The target was a response regulator receiver protein from Chthoniobacter, possibly a single domain of it. The site lay across its helices and adjoining loops, and the binder was a 64-residue minibinder.

Target sequence: MHGLKIAVVDDDDLIREVICETVRQSLAGAIVADYVSARQVFHEVETGTVDLLITNCHMPDMDGPTLVRSLRKQKHALPIIMISGSDDARRLGEEAGIDRFVAKHLIHPDLEDSLHALLEKPRAVAH

Starting binder: MRRRKKRFLRFLSFLIKRTSDPDIIEILEEIVEEVEEAEEDDDIYELNKEKIKNVFEILFPPSR

The predicted pose of the binder on its target:
Amino acid sequence: MHGLKIAVVDDDDLIREVICETVRQSLAGAIVADYVSARQVFHEVETGTVDLLITNCHMPDMDGPTLVRSLRKQKHALPIIMISGSDDARRLGEEAGIDRFVAKHLIHPDLEDSLHALLEKPRAVAH
Amino acid sequence: MRRRKKRFLRFLSFLIKRTSDPDIIEILEEIVEEVEEAEEDDDIYELNKEKIKNVFEILFPPSR
């Protein structure tokens, strides 16, 4: 877990800071890099330097679902969490290939829980 | 007291420091008081869910 790079993309400065602070508190030793546009983070993931992506749904130019679809089309399997204030964003994100959806007002505890579930250990549900 | 309560209080404090709207600050301070008064078994997130949602709708309109 030490040295994992978490990428955060949201065009709103305040919510992006909130997300980054939550990640830093939840994942000691993680490297948190934030971006205002999906195109910036697309390049970073292509280089293989990102271990988990947190993205907004509705953003100017390239939206979150388009970003996610593009990454999955290129066979990037990294965990992706979508954070949005819209219920339609859950469906759009899930269709595009996200691993978790988090409502913005539920960042605590849902983002913290999602980070631990996706990074600390795979949840293997045995019957 | 749990790490989740501490983290939630830090998050609320973070929001208070980044907003200048006195009505939002008042709501956030009410949430802080409720979390501080909560018993060990209380679900501090569920108790404050609607207030947090209202704050977020003002700070981060749903179209964003």
């Amino acid at each position: 877990m030490h040295g994992l790079k978490i990428a955060v993309v949201d065009d709103d400065d305040l919510i992006r800071e909130v997300i980054c602070e939550t990640v830093r508190q939840s994942l000691a030793g993680a490297i948190v890099a934030d971006y205002v546009s999906a195109r910036q983070v697309f390049h970073e993931v292509e280089t293989g330097t990102v271990d988990l992506l947190i993205t907004n749904c509705h953003m100017p130019d390239m939206d979150g679902p388009t970003l996610v679809r593009s990454l999955r089309k290129q066979k990037h399997a990294l965990p992706i969490i979508m954070i949005s204030g819209s219920d339609d964003a859950r469906r759009l994100g899930e269709e595009a290939g996200i691993d978790r959806f988090v409502a913005k007002h539920l960042i605590h505890p849902d983002l913290e829980d999602s980070l631990h579930a996706l990074l600390e250990k795979p949840r293997a549900v045995a019957h | 007291m749990r790490r989740r309560k501490k983290r939630f209080l830090r998050f609320l404090s973070f929001l208070i420091k980044r907003t200048s709207d006195p009505d939002i600050i008042e709501i956030l301070e009410e949430i802080v008081e409720e979390v501080e008064e909560a018993e060990e078994d209380d679900d501090i997130y569920e108790l404050n869910k609607e207030k947090i949602k209202n704050v977020f709708e003002i700070l981060f309109p749903p179209s964003r």

All structures and binding effects here were computed, and none were measured. Each round made substitutions in the template, the best binder so far, and they were carried forward only if predicted binding improved.

## Round 1

The substitutions p.Arg7Met and p.Phe8Leu changed helix 1, where Arg7 had hydrogen-bonded to the backbone of target Gln25 and Phe8 had rested on target His108. The predicted binding verdict was unfavorable. No reliable pose emerged, so losing either the hydrogen-bond donor or the ring could have been responsible.

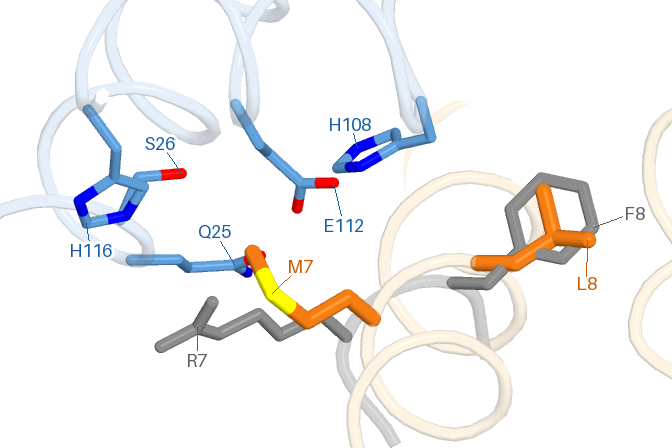
The substitutions p.Arg7Met and p.Phe8Leu near target Gln25 and His108, with old side chains gray, new ones orange and target residues blue. Here and below, any dashes link polar atoms that lie close in one sampled model; a bond that most other predictions lack is treated as absent in the text.

## Round 2

Next came p.Phe11Leu in helix 1 and p.Lys53Ser in helix 3. Phe11 had contacted target Val18 and His108, and Lys53 target His105. The pair greatly destabilized the modelled complex. The pose was uncertain, but both smaller side chains probably covered less of the target.

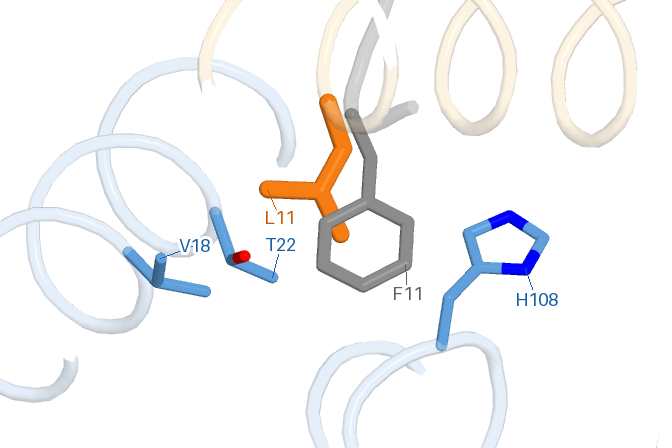
The substitution p.Phe11Leu with target Val18, Thr22 and His108.

## Round 3

With p.Arg7Leu and p.Phe14Leu, leucines replaced the binder's link to target Gln25 and its ring over target Glu17 and Val18. Predicted affinity fell below the template's. The variant could not be placed reliably, though leucine plausibly offered little to these partly polar surroundings.

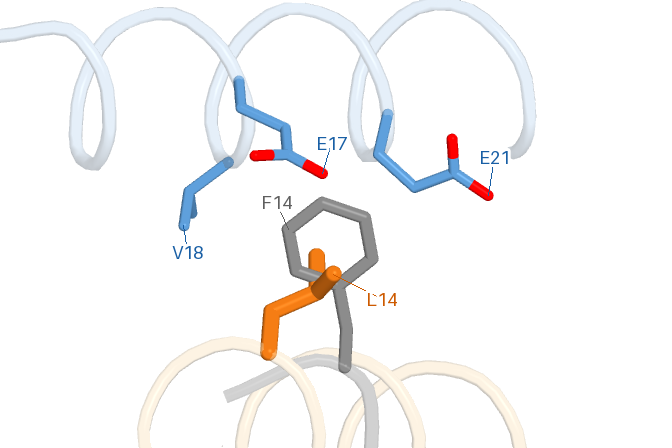
The substitution p.Phe14Leu with target Glu17, Val18 and Glu21.

## Round 4

This round paired p.Phe11Tyr, at the ring touching target Val18 and His108, with p.Arg64His, at a terminal residue lacking a stable contact. The computed verdict was unfavorable. No dependable pose was found; the added hydroxyl may have fitted poorly beside the target's nonpolar valine.

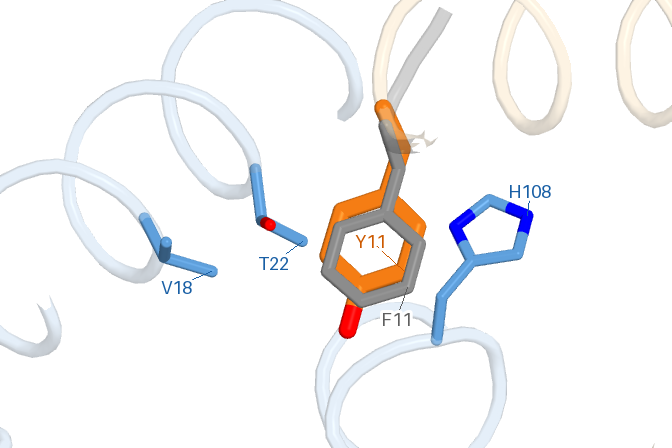
The substitution p.Phe11Tyr with target Val18, Thr22 and His108.

## Round 5

The substitutions were p.Tyr45Phe and p.Ser63Tyr. Tyr45 in helix 3 had lain against target His108 and Pro109, while Ser63 in the tail had grazed target His58. The modelled complex was about as stable as before, and the template stayed. Phe45 kept both partners, suggesting that the ring mattered more than its hydroxyl. Tyr63 settled against target His58 without evident benefit.

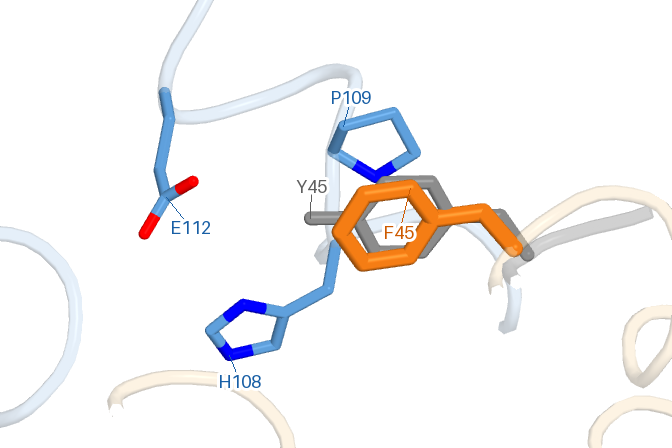
The substitution p.Tyr45Phe with target His108, Pro109 and Glu112.

## Round 6

Here p.Tyr45Thr replaced the ring on target His108 and Pro109, and p.Arg64Thr changed the free terminus. Predicted affinity was lowered. Thr45 reached only target Pro109, and Thr64 brushed target His58. Threonine was probably too short to cover the histidine as the ring had.

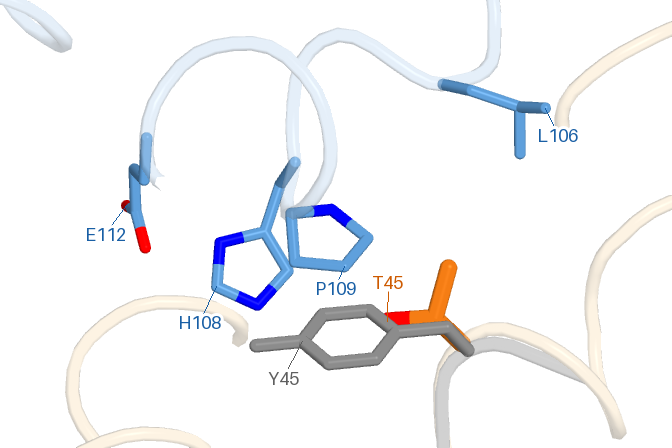
The substitution p.Tyr45Thr with target Leu106, His108 and Pro109.

## Round 7

The pair p.Arg7Gln and p.Phe8Tyr revisited the binder residues that met target Gln25 and His108, respectively. The predicted verdict was favorable, and this variant became the template. Gln7 lightly touched target Gln25, His108 and Glu112, while Tyr8 stayed on His108. Binder Arg4 gained a salt bridge to target Glu112, and binder Pro62 met target Ser86. Keeping a polar residue beside an aromatic one may have allowed closer seating, though neither substitution was isolated.

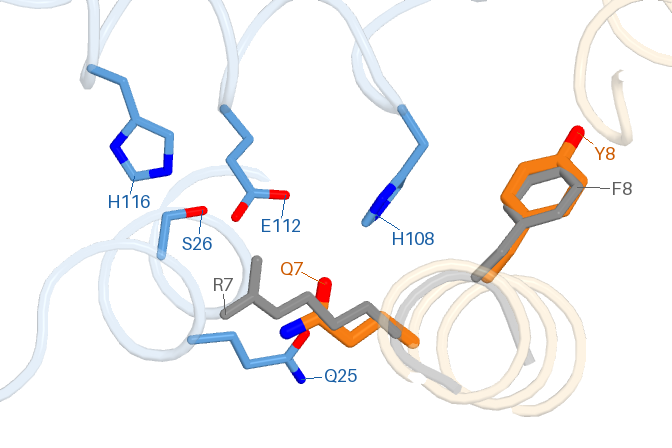
The substitutions p.Arg7Gln and p.Phe8Tyr with target Gln25, His108 and Glu112.

## Round 8

The substitutions p.Phe56Thr and p.Phe60Val exchanged the helix 3 ring on target Lys104 and His105 and the loop ring on target Asp12, Leu14 and Ile15. The modelled complex was strongly destabilized. Thr56 kept its partners, while Val60 traded target Leu14 for Lys104. The smaller side chains likely buried much less surface.

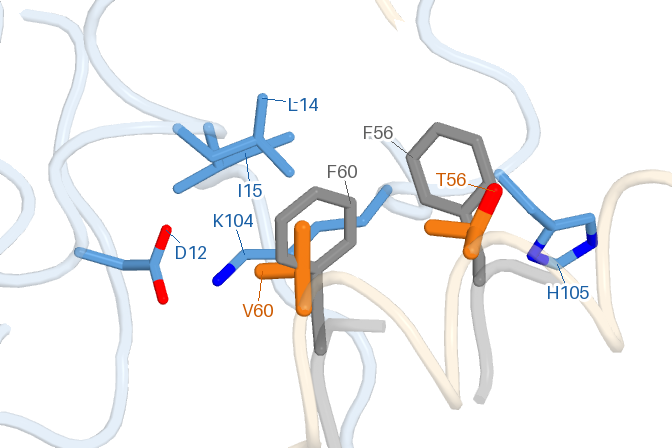
The substitutions p.Phe56Thr and p.Phe60Val with target Asp12, Leu14, Ile15, Lys104 and His105.

## Round 9

Helix 1 received p.Leu15Thr and p.Arg18Tyr. Binder Leu15 had skimmed target Val18, while Arg18 had contacted target Leu14 and formed a salt bridge with target Glu17. Predicted affinity dropped sharply. Thr15 still skimmed the valine and Tyr18 touched both former partners, but without a charge pair. That loss may have hurt, as may the disappearance of binder Arg4's bridge to target Glu112.

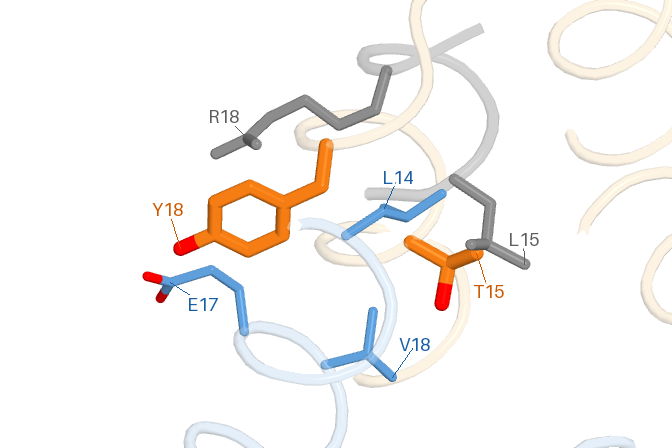
The substitutions p.Leu15Thr and p.Arg18Tyr with target Leu14, Glu17 and Val18.

## Round 10

With p.Tyr8Arg and p.Phe56Gln, polar side chains replaced the rings on target His108 and on target Lys104 and His105. The computed verdict was strongly unfavorable. There was no trustworthy pose, perhaps because aromatic packing had been removed from both helices.

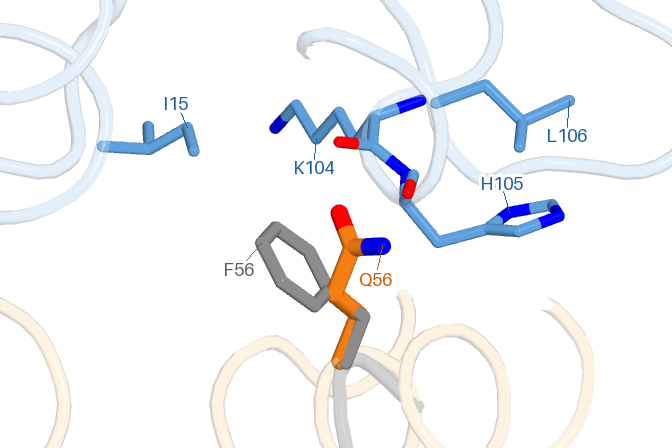
The substitution p.Phe56Gln, with the variant overlaid on the earlier design's pose, near target Ile15, Lys104 and His105.

## Round 11

This round combined p.Arg4Glu and p.Tyr45His. Arg4 had bridged to target Glu112 and Asp113, and Tyr45 had covered target His108 and Pro109. The modelled complex was destabilized. His45 kept both contacts, but Glu4 merely grazed target His108. Placing an acid near the target's acids was the likelier cause.

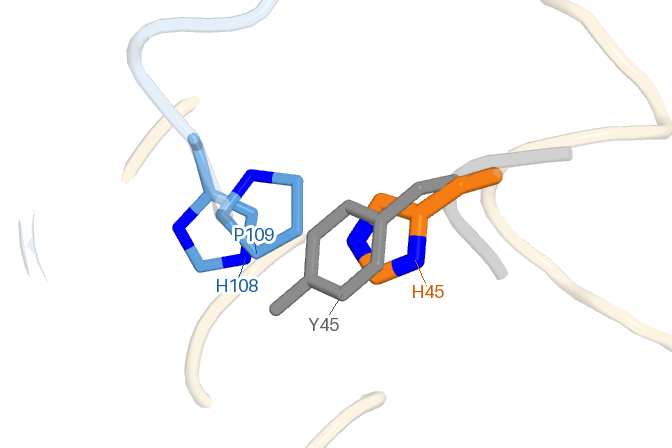
The substitution p.Tyr45His with target His108 and Pro109.

## Round 12

The substitutions were p.Gln7Leu and p.Tyr45Phe. Gln7 had lightly touched target Gln25, His108 and Glu112, and Tyr45 had sat on target His108 and Pro109. Predicted affinity was greatly lowered. Phe45 retained its partners, whereas Leu7 contacted only target Gln25. Since Phe45 had appeared tolerable in round 5, losing the polar amide at position 7 was the stronger suspect.

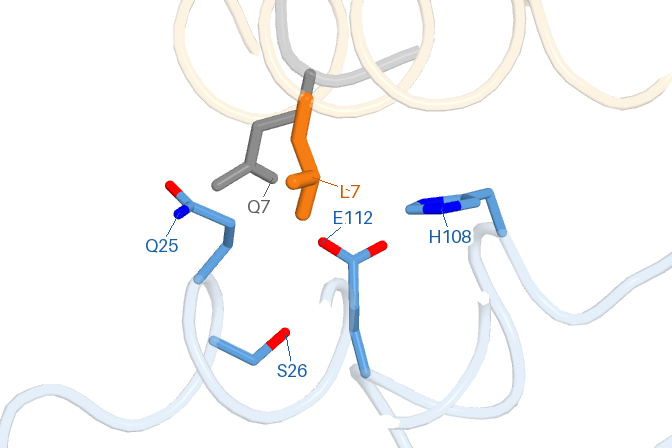
The substitution p.Gln7Leu with target Gln25, His108 and Glu112.

## Round 13

Next were p.Phe14Lys and p.Ile52Leu. Binder Phe14 had lain across target Leu14, Glu17 and Val18, and Ile52 in helix 3 against target His105. The predicted verdict was favorable, making this the template. Lys14 kept contact with target Leu14 and formed salt bridges with target Glu17 and Glu21, while Leu52 stayed on the histidine. Binder Arg18 moved its bridge from target Glu17 to Asp12, and binder Gln7 hydrogen-bonded to target His108. Lysine plausibly suited this patch, offering a carbon chain to the leucine and a charge to the acids, although Leu52 may also have contributed.

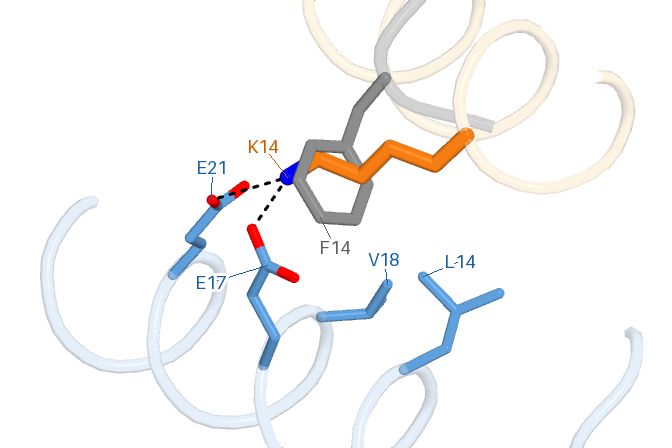
The substitution p.Phe14Lys with target Leu14, Glu17, Val18 and Glu21.

## Round 14

The pair p.Tyr8Arg and p.Leu52Glu put charges where the binder had touched target His108 and His105, respectively. The modelled complex was greatly destabilized. Arg8 made only glancing contact, Glu52 remained against its histidine, and binder Tyr45 lost target His108. Both histidines seemed to prefer uncharged packing from these positions.

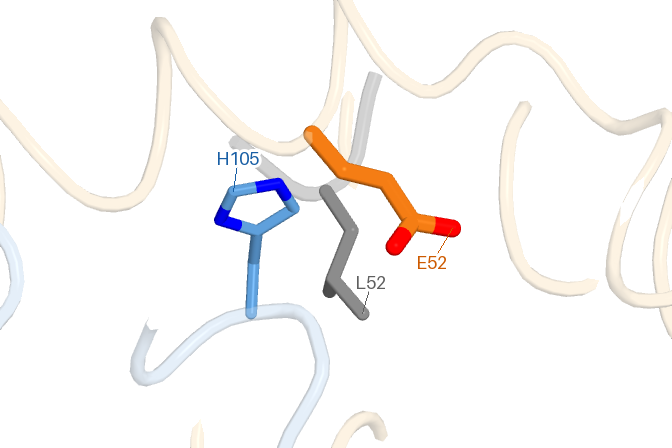
The substitution p.Leu52Glu with target His105.

## Round 15

The substitutions p.Tyr8Glu and p.Arg10Asp replaced a ring on target His108 and a salt bridge to target Glu21. Predicted affinity fell steeply. Glu8 scarcely reached the histidine, Asp10 had no lasting partner, and binder Arg4 lost its bridges to target Glu112 and Asp113. The acidic target surface probably repelled the added negative charge.

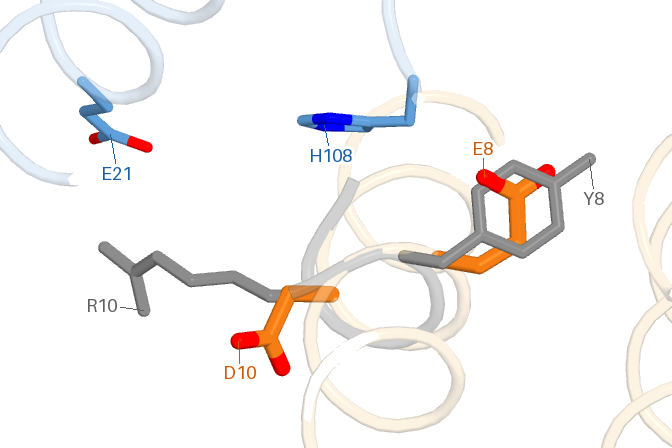
The substitutions p.Tyr8Glu and p.Arg10Asp with target Glu21 and His108.

## Round 16

This round made p.Gln7Phe and p.Phe11Leu. Gln7 had hydrogen-bonded to target Gln25 and His108, and Phe11 had spanned target Val18 and His108. The computed verdict was strongly unfavorable. Phe7 touched only target Gln25 and Leu11 only target Val18. Both had let go of target His108, which likely explained the decline.

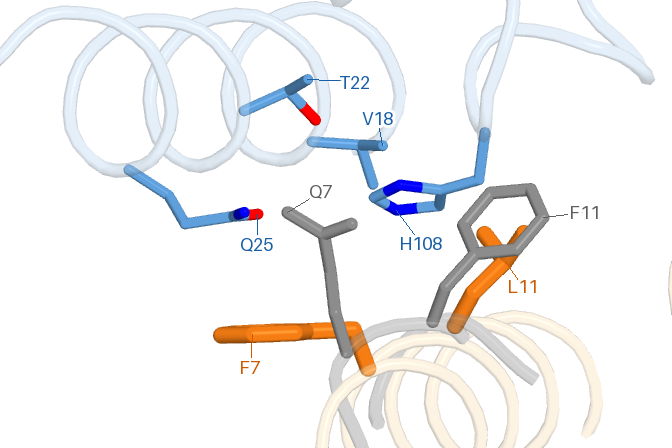
The substitutions p.Gln7Phe and p.Phe11Leu with target Val18, Gln25 and His108.

## Round 17

The tail received p.Ser63Asn and p.Arg64Ser. Ser63 had brushed target His58, and Arg64 had lacked a regular partner. The modelled complex was stabilized, and the variant became the template. Asn63 made no persistent contact, and Ser64 only grazed target Asp11 and His58. These contacts did not explain the gain.

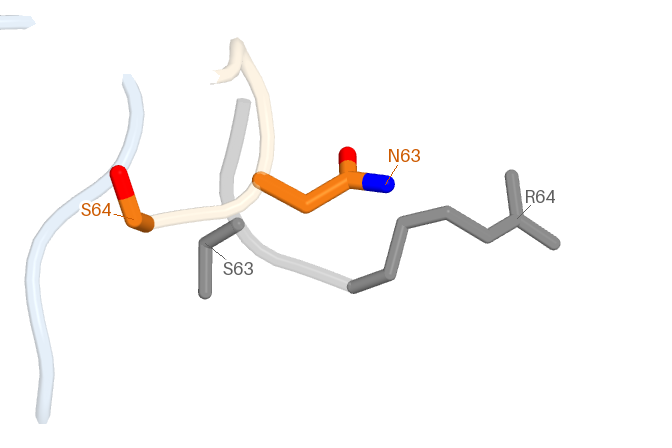
The substitutions p.Ser63Asn and p.Arg64Ser, with the old binder overlaid on the new pose and no target residue near enough to draw.

## Round 18

With p.Arg4Leu and p.Tyr45Ile, aliphatic residues replaced the bridges to target Glu112 and Asp113 and the ring on target His108 and Pro109. Predicted affinity was sharply lowered. Leu4 settled on that histidine and proline, while Ile45 lost steady contact and nearby hydrogen bonds rearranged. The new packing apparently could not make up for the missing charge and ring.

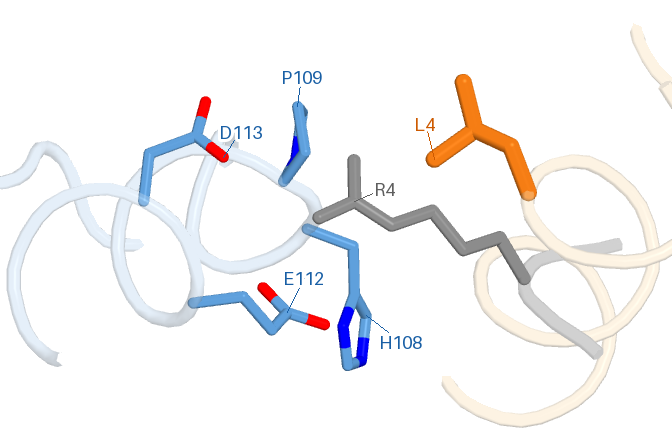
The substitution p.Arg4Leu with target His108, Pro109, Glu112 and Asp113.

## Round 19

The substitutions were p.Lys17Gly, at a helix 1 residue without a stable target contact, and p.Tyr45Ile, at the ring on target His108 and Pro109. The predicted verdict was strongly unfavorable. Gly17 stayed clear of the target, Ile45 reached only target Pro109, and binder Arg3 and Arg4 lost their bridges to target Glu112. Uncovering the histidine probably hurt, and glycine may also have loosened the helix.

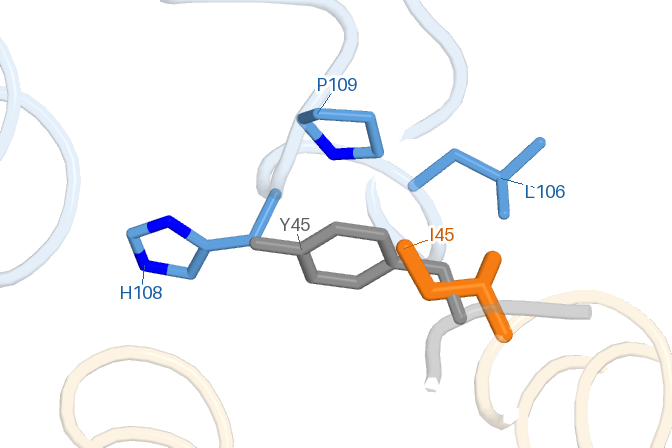
The substitution p.Tyr45Ile with target Leu106, His108 and Pro109.

## The resulting binder

The best design came from round 17 and carried p.Arg7Gln, p.Phe8Tyr, p.Phe14Lys, p.Ile52Leu, p.Ser63Asn and p.Arg64Ser. It was predicted to bind far better than the starting binder, with a confidently modelled interface.

Final binder: MRRRKKQYLRFLSKLIKRTSDPDIIEILEEIVEEVEEAEEDDDIYELNKEKLKNVFEILFPPNS

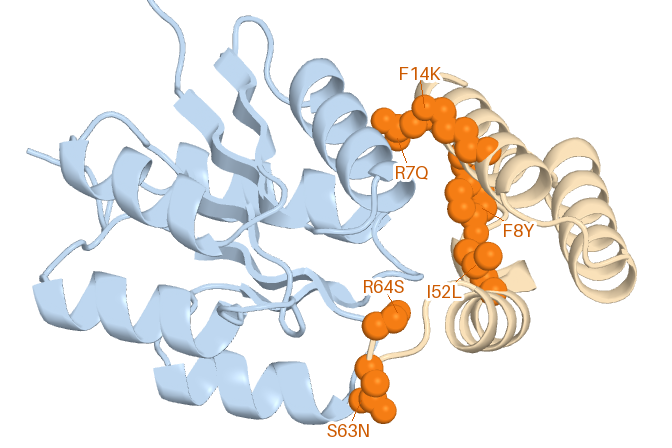
The whole final complex, with the target pale blue, the binder pale orange and side chains that differ from the start as orange spheres.

## What the predictions favored

The predictions favored surrounding target His108 with aromatic binder residues, namely Tyr8, Phe11 and Tyr45, together with a polar Gln7 that hydrogen-bonded to it and to target Gln25. Further along, binder Lys49, Leu52, Lys53 and Phe56 covered target Lys104 to Leu106, and binder Phe60 covered target Asp12, Leu14 and Ile15.

They also favored positive charge along helix 1. Binder Arg3 and Arg4 faced the target's Glu112 and Asp113 patch, Arg10 and Lys14 faced its Glu17 and Glu21 patch, and Arg18 paired with target Asp12.

Because substitutions came in pairs, individual effects remained inferences. On that basis, the changes to avoid were acids at binder positions 4, 8, 10 or 52, nonpolar residues at 7, tyrosine at 11, loss of the charge at 4 or 18, and loss of the rings at 8, 11, 45, 56 or 60.